# Nanobody variants against a YlxR domain-containing protein

Target, a YlxR domain-containing protein: MCTVIVGDAPRRTCIACRQKADRDELTRFVIRPDQHPAIVHDVSATLPGRGAWVHPDAACLKKALTSASFARAFRTKVTASDLPRMDTEPKKSG

Starting nanobody, numbered sequentially along the chain: EVQLVESGGGLVQPGGSLRLSCAASGYDFEYYIMSWVRQAPGKGLEWIGRIWPFGATDYNPSLKSLVTISRDNSKNTLYLQMNSLRAEDTATYYCARYAPRSKSRLDIWGQGTTVTVSS

The predicted pose of the binder on its target:
């Protein structure tokens, strides 16, 4: 049982809205070039490497889930196939 | 109007399994973190776990082996699968939504569904 030091928690900038927030209020993504998709949701925020941080809401997630946003955040090329996928239904109407 | 409606509760024997559902309406369900919380009679609220839009989950460590949270974004539905139920799992089970821009506050709650584990 560890005591967390409150008030000095690291802040991170949301890559979507560019506002600073406590890391405890943000969702972390990391890039793993050897995986598919290469950009991975880091649930526990414990994976090594540069993190891209995003507010967990519709406005910020919709803006962040692009190749351009993650390419800028990770300073590397990002393609559509690298992007993390939402848990969505197969939409096959046509 | 944002609404969450739980269903699937009832009486189950010890050792049994049960799946609860939570129907969500009035918001873009697929972009929000969702959670299950329970309250045993006479006890406080106990957080069960949550599921992110990308399908990742994390759980209360004391319950991790007993529960599985899933979601179907095409049906705006959150699920809780419970296995190997015991009397201490008797509780009212709530689904809840994490507030926008937060992963620490729950802002919308359902009315709850009651699970009773008894022989």
């Amino acid at each position: 049982m560890c005591t967390v030091i409150v008030g000095d928690a690291p802040r991170r900038t949301c890559i979507a809205c560019r506002q600073k927030a406590d890391r405890d209020e943000l969702t972390r993504f990391v890039i793993r070039p050897d995986q598919h998709p290469a950009i991975v949701h880091d649930v526990s925020a414990t994976l090594p490497g540069r993190g891209a941080w995003v507010h967990p809401d519709a406005a910020c997630l919709k803006k962040a889930l692009t190749s351009a946003s993650f390419a800028r955040a990770f300073r590397t090329k990002v393609t559509a196939s690298d992007l993390p996928r939402m848990d969505t239904e197969p939409k096959k109407s046509g | 109007e944002v609404q969450l409606v739980e269903s699937g509760g009832g009486l189950v024997q010890p050792g049994g399994s049960l799946r609860l559902s939570c129907a969500a309406s009035g918001y873009d369900f697929e972009y929000y973190i969702m959670s299950w919380v329970r309250q045993a009679p006479g006890k406080g609220l106990e957080w069960i776990g949550r599921i992110w839009p990308f399908g990742a989950t994390d759980y209360n460590p004391s319950l991790k082996s007993l529960v599985t949270i899933s979601r179907d974004n095409s049906k705006n539905t959150l699920y809780l699968q419970m296995n190997s139920l015991r009397a201490e799992d008797t509780a009212t089970y709530y689904c809840a939504r994490y507030a926008p821009r937060s992963k620490s506050r729950l802002d919308i709650w359902g009315q709850g569904t009651t699970v009773t584990v008894s022989s």

All structures and binding outcomes here were predicted by computer, not measured.

## Round 1: Y31F+F54H

Binder Y31, in CDR1, lay against target A58, L61, K62 and M86, while F54, in CDR2, touched target F29, L61, L65, P84 and M86. Replacing both sent computed binding down. F31 lost target L61, and H54 hydrogen-bonded to target H41 but left L61, L65 and M86. Reduced hydrophobic contact probably mattered, though neither replacement could be blamed alone.

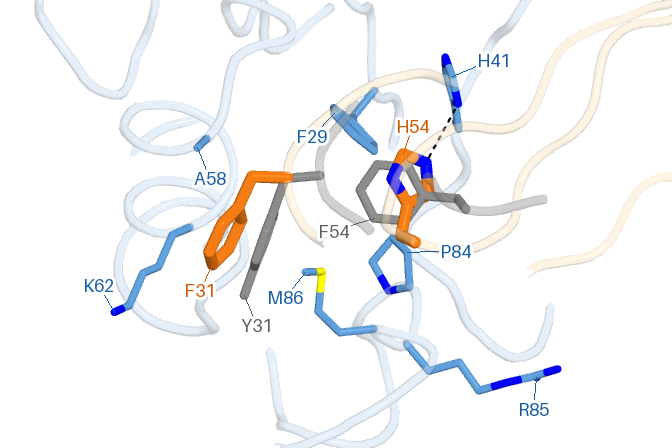
Y31F+F54H, with old side chains in gray, new ones in orange, and target residues including F29, H41, K62 and M86 in blue. Throughout, dashed lines are the polar contacts of just the one model drawn; some don't hold up in repeat predictions, and the text doesn't count them.

## Round 2: Y32W

Binder Y32, in CDR1, only grazed target A58. With tryptophan there, the prediction was essentially unchanged. W32 found no lasting partner, suggesting that the extra ring surface went unused.

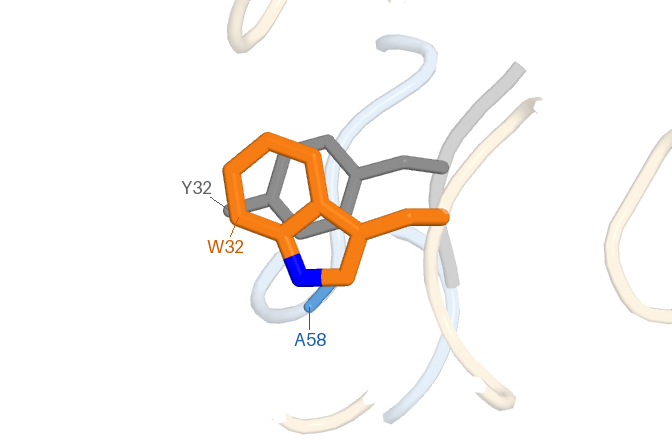
Y32W beside target A58.

## Round 3: P100E+R105T

In the binder's CDR3, P100 brushed target D57, and R105 had no consistent contact. The pair came out level in the prediction. E100 rested against target D57, bringing two negative charges together, while T105 stayed free. Any repulsion was apparently small or offset.

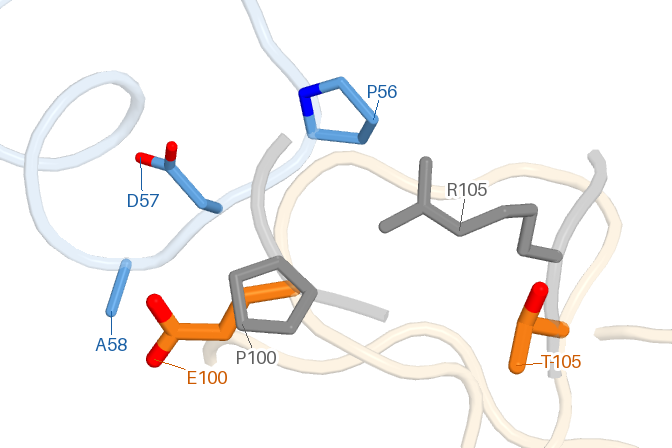
P100E+R105T with target P56, D57 and A58.

## Round 4: Y31Q+P53Y

Binder Y31 covered target A58, L61, K62 and M86, whereas P53, in CDR2, scarcely reached L61 and M86. The combination was computed to be unfavorable. Y53 met target A58 and L61, but Q31 only skimmed A58. The nanobody shifted, and its F54 lost target F29, L65 and P84. Either the missing ring or the added bulk could have displaced it.

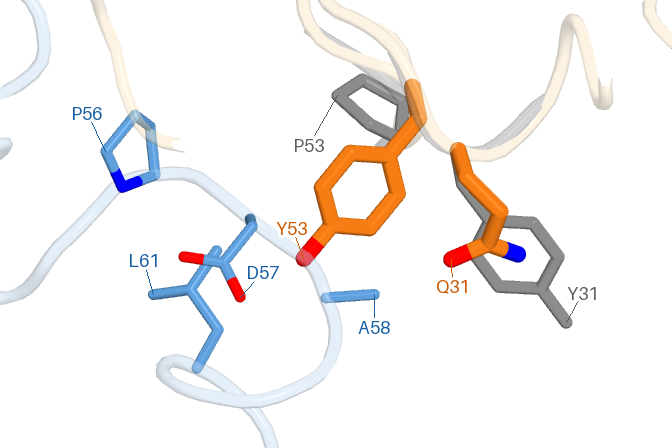
Y31Q+P53Y near target A58 and L61, with the old binder laid onto the new pose.

## Round 5: Y31N

Binder Y31, lying on the target helix bearing A58, L61 and K62, was now replaced alone. The variant was less likely to bind, by the model. N31 hardly reached target D57 and A58, the pose moved, and binder F54 lost target L65 and P84. The tyrosine seemed to seat both loops in a way that a small polar amide could not.

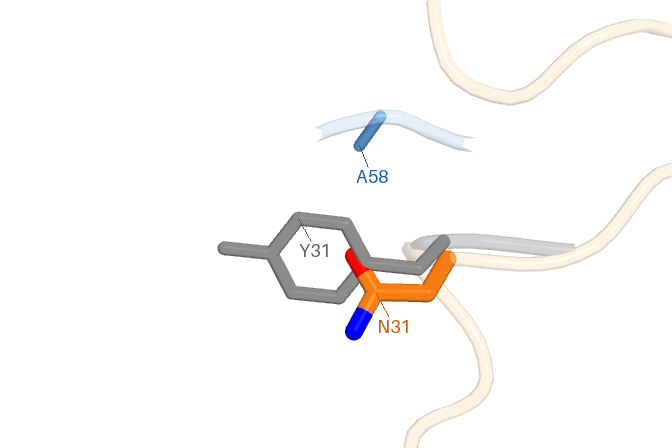
Y31N near target A58, with the old binder superimposed on the new pose.

## Round 6: R101Q

Binder R101, in CDR3, hydrogen-bonded to target Q19 and H55 and formed a salt bridge with D57. Computed binding held about steady with glutamine. Q101 still touched target H55 and kept a backbone hydrogen bond to D57, so the charge appeared dispensable.

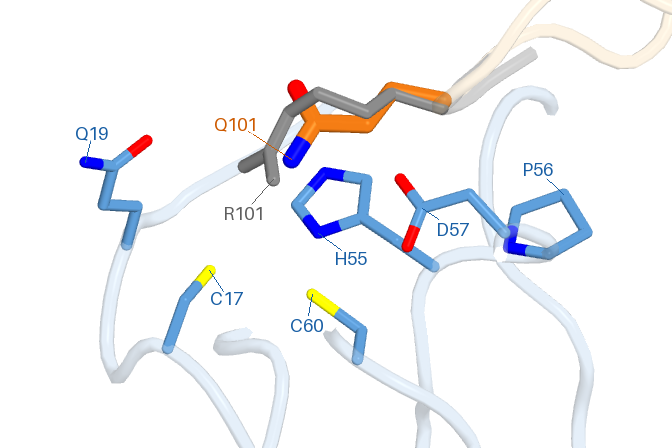
R101Q among target Q19, H55, P56 and D57.

## Round 7: D28E+P100S

Binder D28, in CDR1, formed a salt bridge with target K62, and P100 lightly touched target D57. This variant came out ahead in the prediction and succeeded the starting design as the template for further replacements. E28 kept the bridge, S100 made only glancing contacts, and binder R101 traded its hydrogen bond to target H55 for a backbone-to-backbone one with P56. A longer acid or a more flexible CDR3 might have been responsible.

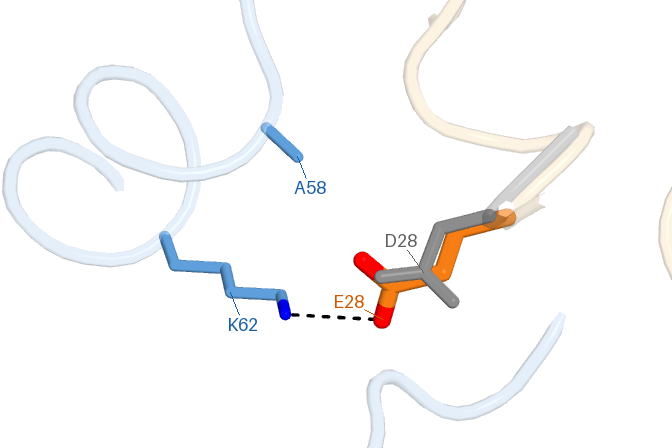
D28E with target A58 and K62.

## Round 8: W52T

Binder W52, in CDR2, rested on target H41 and V43. With threonine, computed binding went down sharply. T52 touched and hydrogen-bonded to H41 but no longer reached V43, and binder R101 lost its backbone bond to target P56. One polar bond was probably a poor substitute for a broad aromatic face.

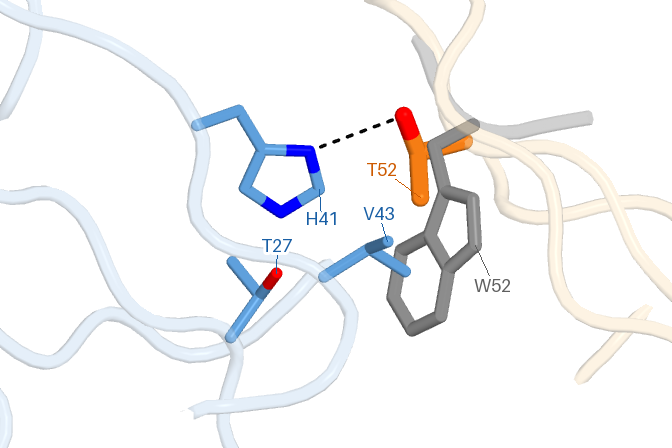
W52T beside target T27, H41 and V43.

## Round 9: E28R

Binder E28 was paired with the positive charge of target K62. Arginine in its place was computed to be unfavorable. The salt bridge gave way to two neighboring positive charges, so lost attraction and added repulsion were the likely causes.

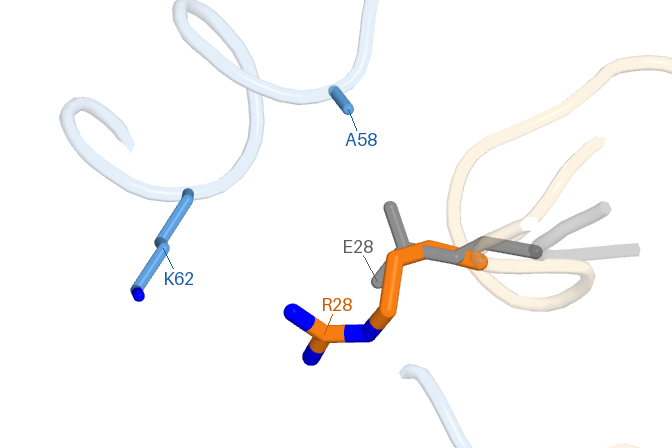
E28R near target A58 and K62.

## Round 10: F54W

Binder F54 occupied the hydrophobic patch of target F29, L61, L65, P84 and M86. Computed binding went up with tryptophan, and this variant became the template. W54 gave up M86 but kept the others, reached target T27 and H41, and hydrogen-bonded to H41. Its indole plausibly suited the site by offering both a wide nonpolar surface and an NH donor.

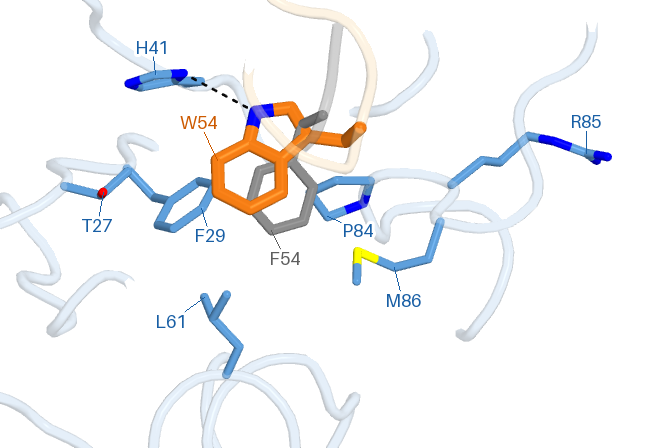
F54W among target T27, F29, H41, L61 and P84.

## Round 11: K103I

Binder K103, in CDR3, lay along target D24, E25 and L26, hydrogen-bonding through its backbone to E25 and also to the backbone of L26. The isoleucine variant came out far behind in the prediction. I103 touched target D24, E25 and P56 without either bond, and binder S102 and S104 lost their hydrogen bonds to E25. A branched hydrophobe seemed ill suited to this acidic, polar surface.

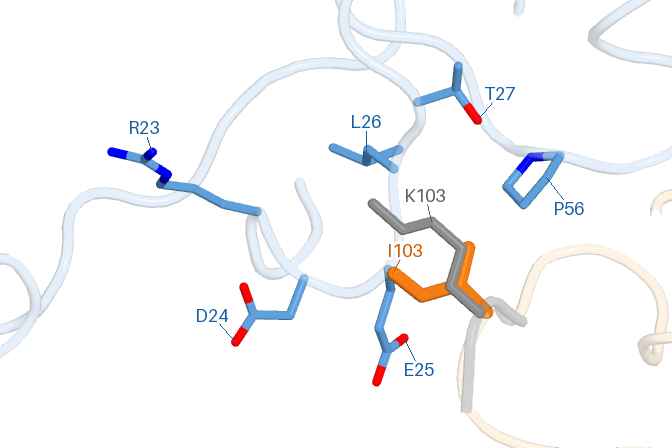
K103I with target D24, E25, L26 and P56.

## Round 12: W52Y

Binder W52, against target H41 and V43, next became tyrosine. By the model, binding was about as likely as before, and the template kept W52. Y52 contacted target T27 and H41. Since both tyrosine and threonine lost V43, aromatic bulk probably mattered more than that particular contact.

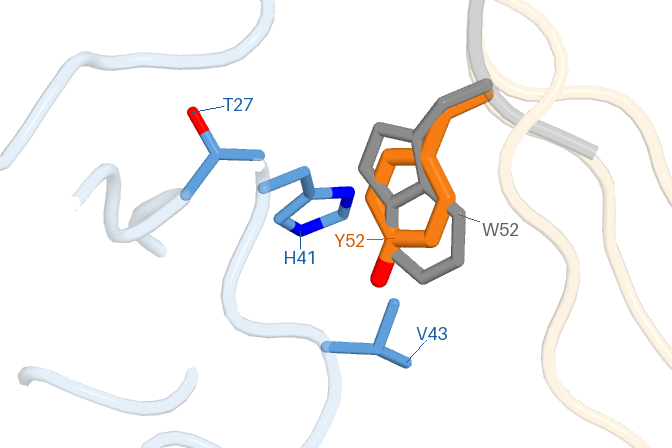
W52Y beside target T27, H41 and V43.

## Round 13: Y31V

Valine replaced binder Y31, which spanned target A58, L61, K62 and M86. The replacement was computed to be strongly unfavorable. V31 retained only A58 and M86, binder E28 lost its bridge to target K62, and binder W54 lost target L65. Hydrophobicity without a ring's reach appeared insufficient.

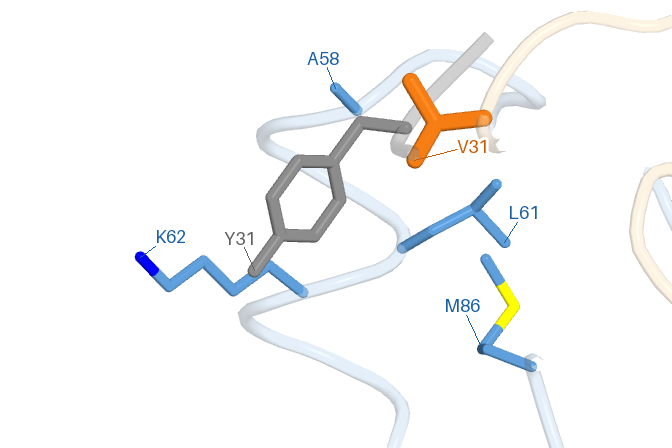
Y31V with target A58, L61, K62 and M86.

## Round 14: W54F+R101K

Binder W54 covered the hydrophobic patch and bonded to target H41, while R101 engaged target Q19, H55 and D57. Together, the replacements made binding much less likely, by the model. F54 lost target T27 and H41 while gaining R85 and M86. K101 kept the D57 salt bridge but not the bonds to Q19 and H55. Round 10 implicated the return to phenylalanine, but lysine's share was not isolated.

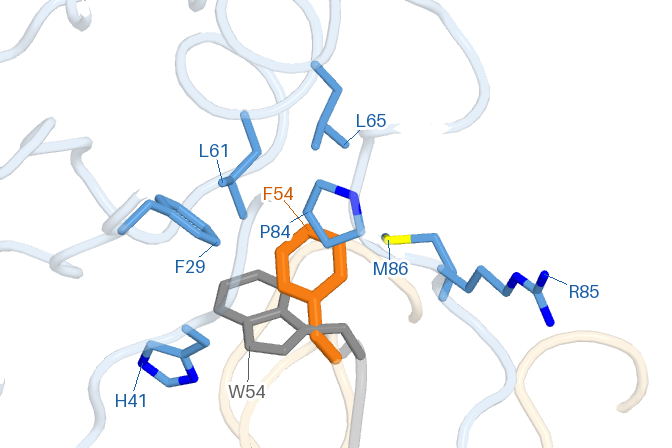
W54F among target F29, H41, L61, L65 and M86.

## Round 15: K103P

Binder K103, stretched across target D24, E25 and L26, was exchanged for proline. Computed binding fell. P103 touched only D24 and E25, and binder S102 and S104 again lost their bonds to E25. Proline has neither a backbone NH nor a charged tip, which likely left it unable to support this network.

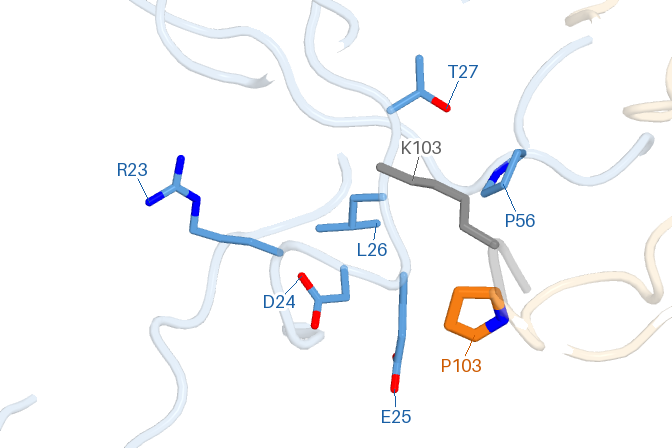
K103P near target D24, E25 and L26.

## Round 16: W54I

Binder W54 contacted target T27, F29, H41, L61, L65 and P84. With isoleucine, the design finished well behind the template in the prediction. I54 reached only target F29, P84 and M86, and the bonds from binder S102 and S104 to target E25 also disappeared. Isoleucine was probably too small for the patch, and its side chain could not hydrogen-bond to H41.

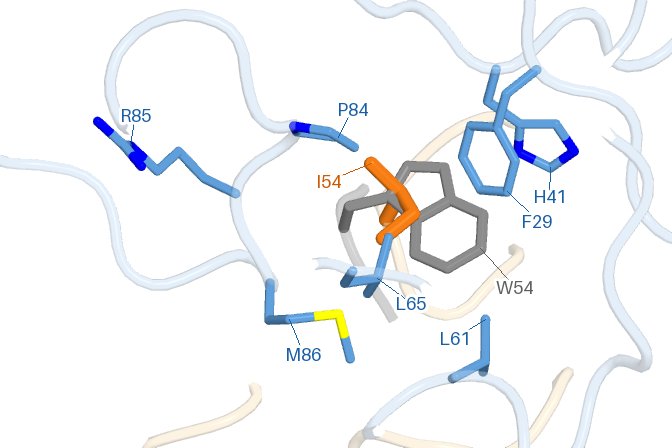
W54I with target F29, H41, P84 and M86.

## Round 17: A56S

Binder A56, in CDR2, sat against target H41. Serine was computed to be favorable and entered the template. S56 kept the contact and added a hydrogen bond to H41, while binder E30 regained a contact with target M86. The hydroxyl presumably helped by supplying a polar partner with little added bulk.

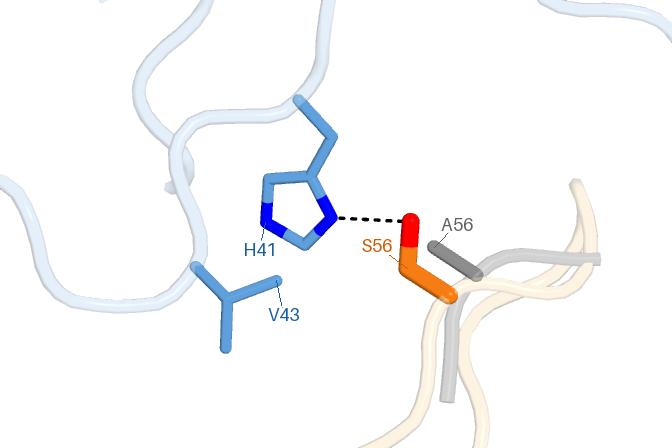
A56S beside target H41 and V43.

## Round 18: Y31W+S100K

Binder Y31 still lay on target A58, L61, K62 and M86, and S100 grazed target P56 and D57. Computed binding scarcely moved, so the template stood. W31 kept tyrosine's partners and added target L65. K100 met target D57, and binder R101 lost its backbone bond to target P56. Another large aromatic seemed acceptable at position 31, although opposing effects could have cancelled.

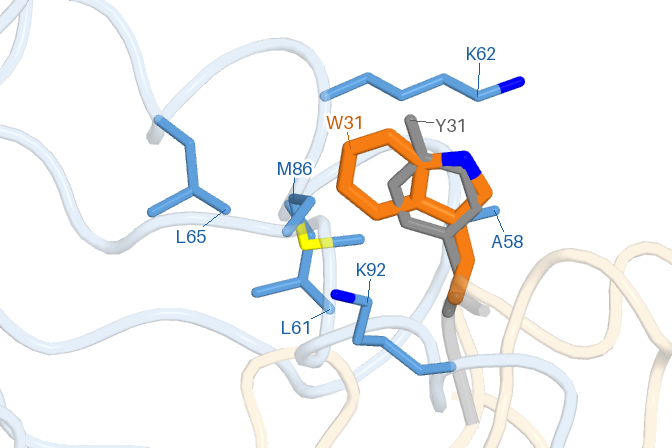
Y31W among target A58, L61, K62, L65 and M86.

## What this target wants from a binder

The best design carried D28E+F54W+A56S+P100S and came out far ahead of the start in the prediction.

Its sequence was: EVQLVESGGGLVQPGGSLRLSCAASGYEFEYYIMSWVRQAPGKGLEWIGRIWPWGSTDYNPSLKSLVTISRDNSKNTLYLQMNSLRAEDTATYYCARYASRSKSRLDIWGQGTTVTVSS

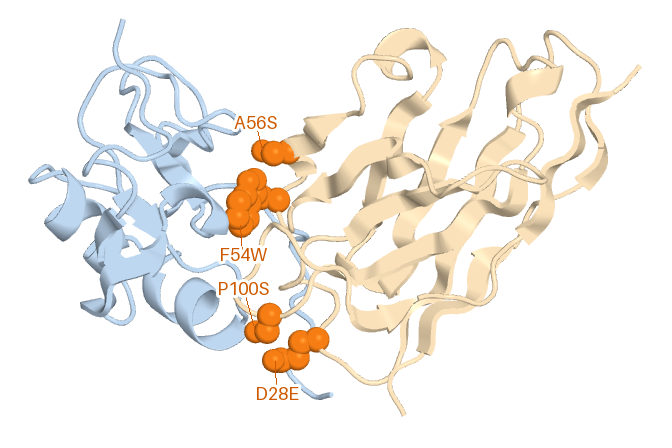
The final complex, with the target pale blue, the binder pale orange, and side chains that differ from the start as orange spheres.

The predictions favored aromatic side chains at three binder positions: tyrosine, or possibly tryptophan, at 31 against the target helix; tryptophan or tyrosine at 52 beside target H41; and tryptophan at 54, joining the hydrophobic patch to H41. Around these, they favored an acid at 28 facing target K62, serine at 56 bonding to target H41, and lysine at 103 along target D24 to L26, with binder S102 and S104 bonding to E25.

Binder positions 32, 100 and 105 appeared tolerant of the replacements tried, and 101 accepted glutamine. The choices to avoid, by the model, were smaller nonaromatic residues at 31, 52 or 54, a positive charge at 28, and isoleucine or proline at 103.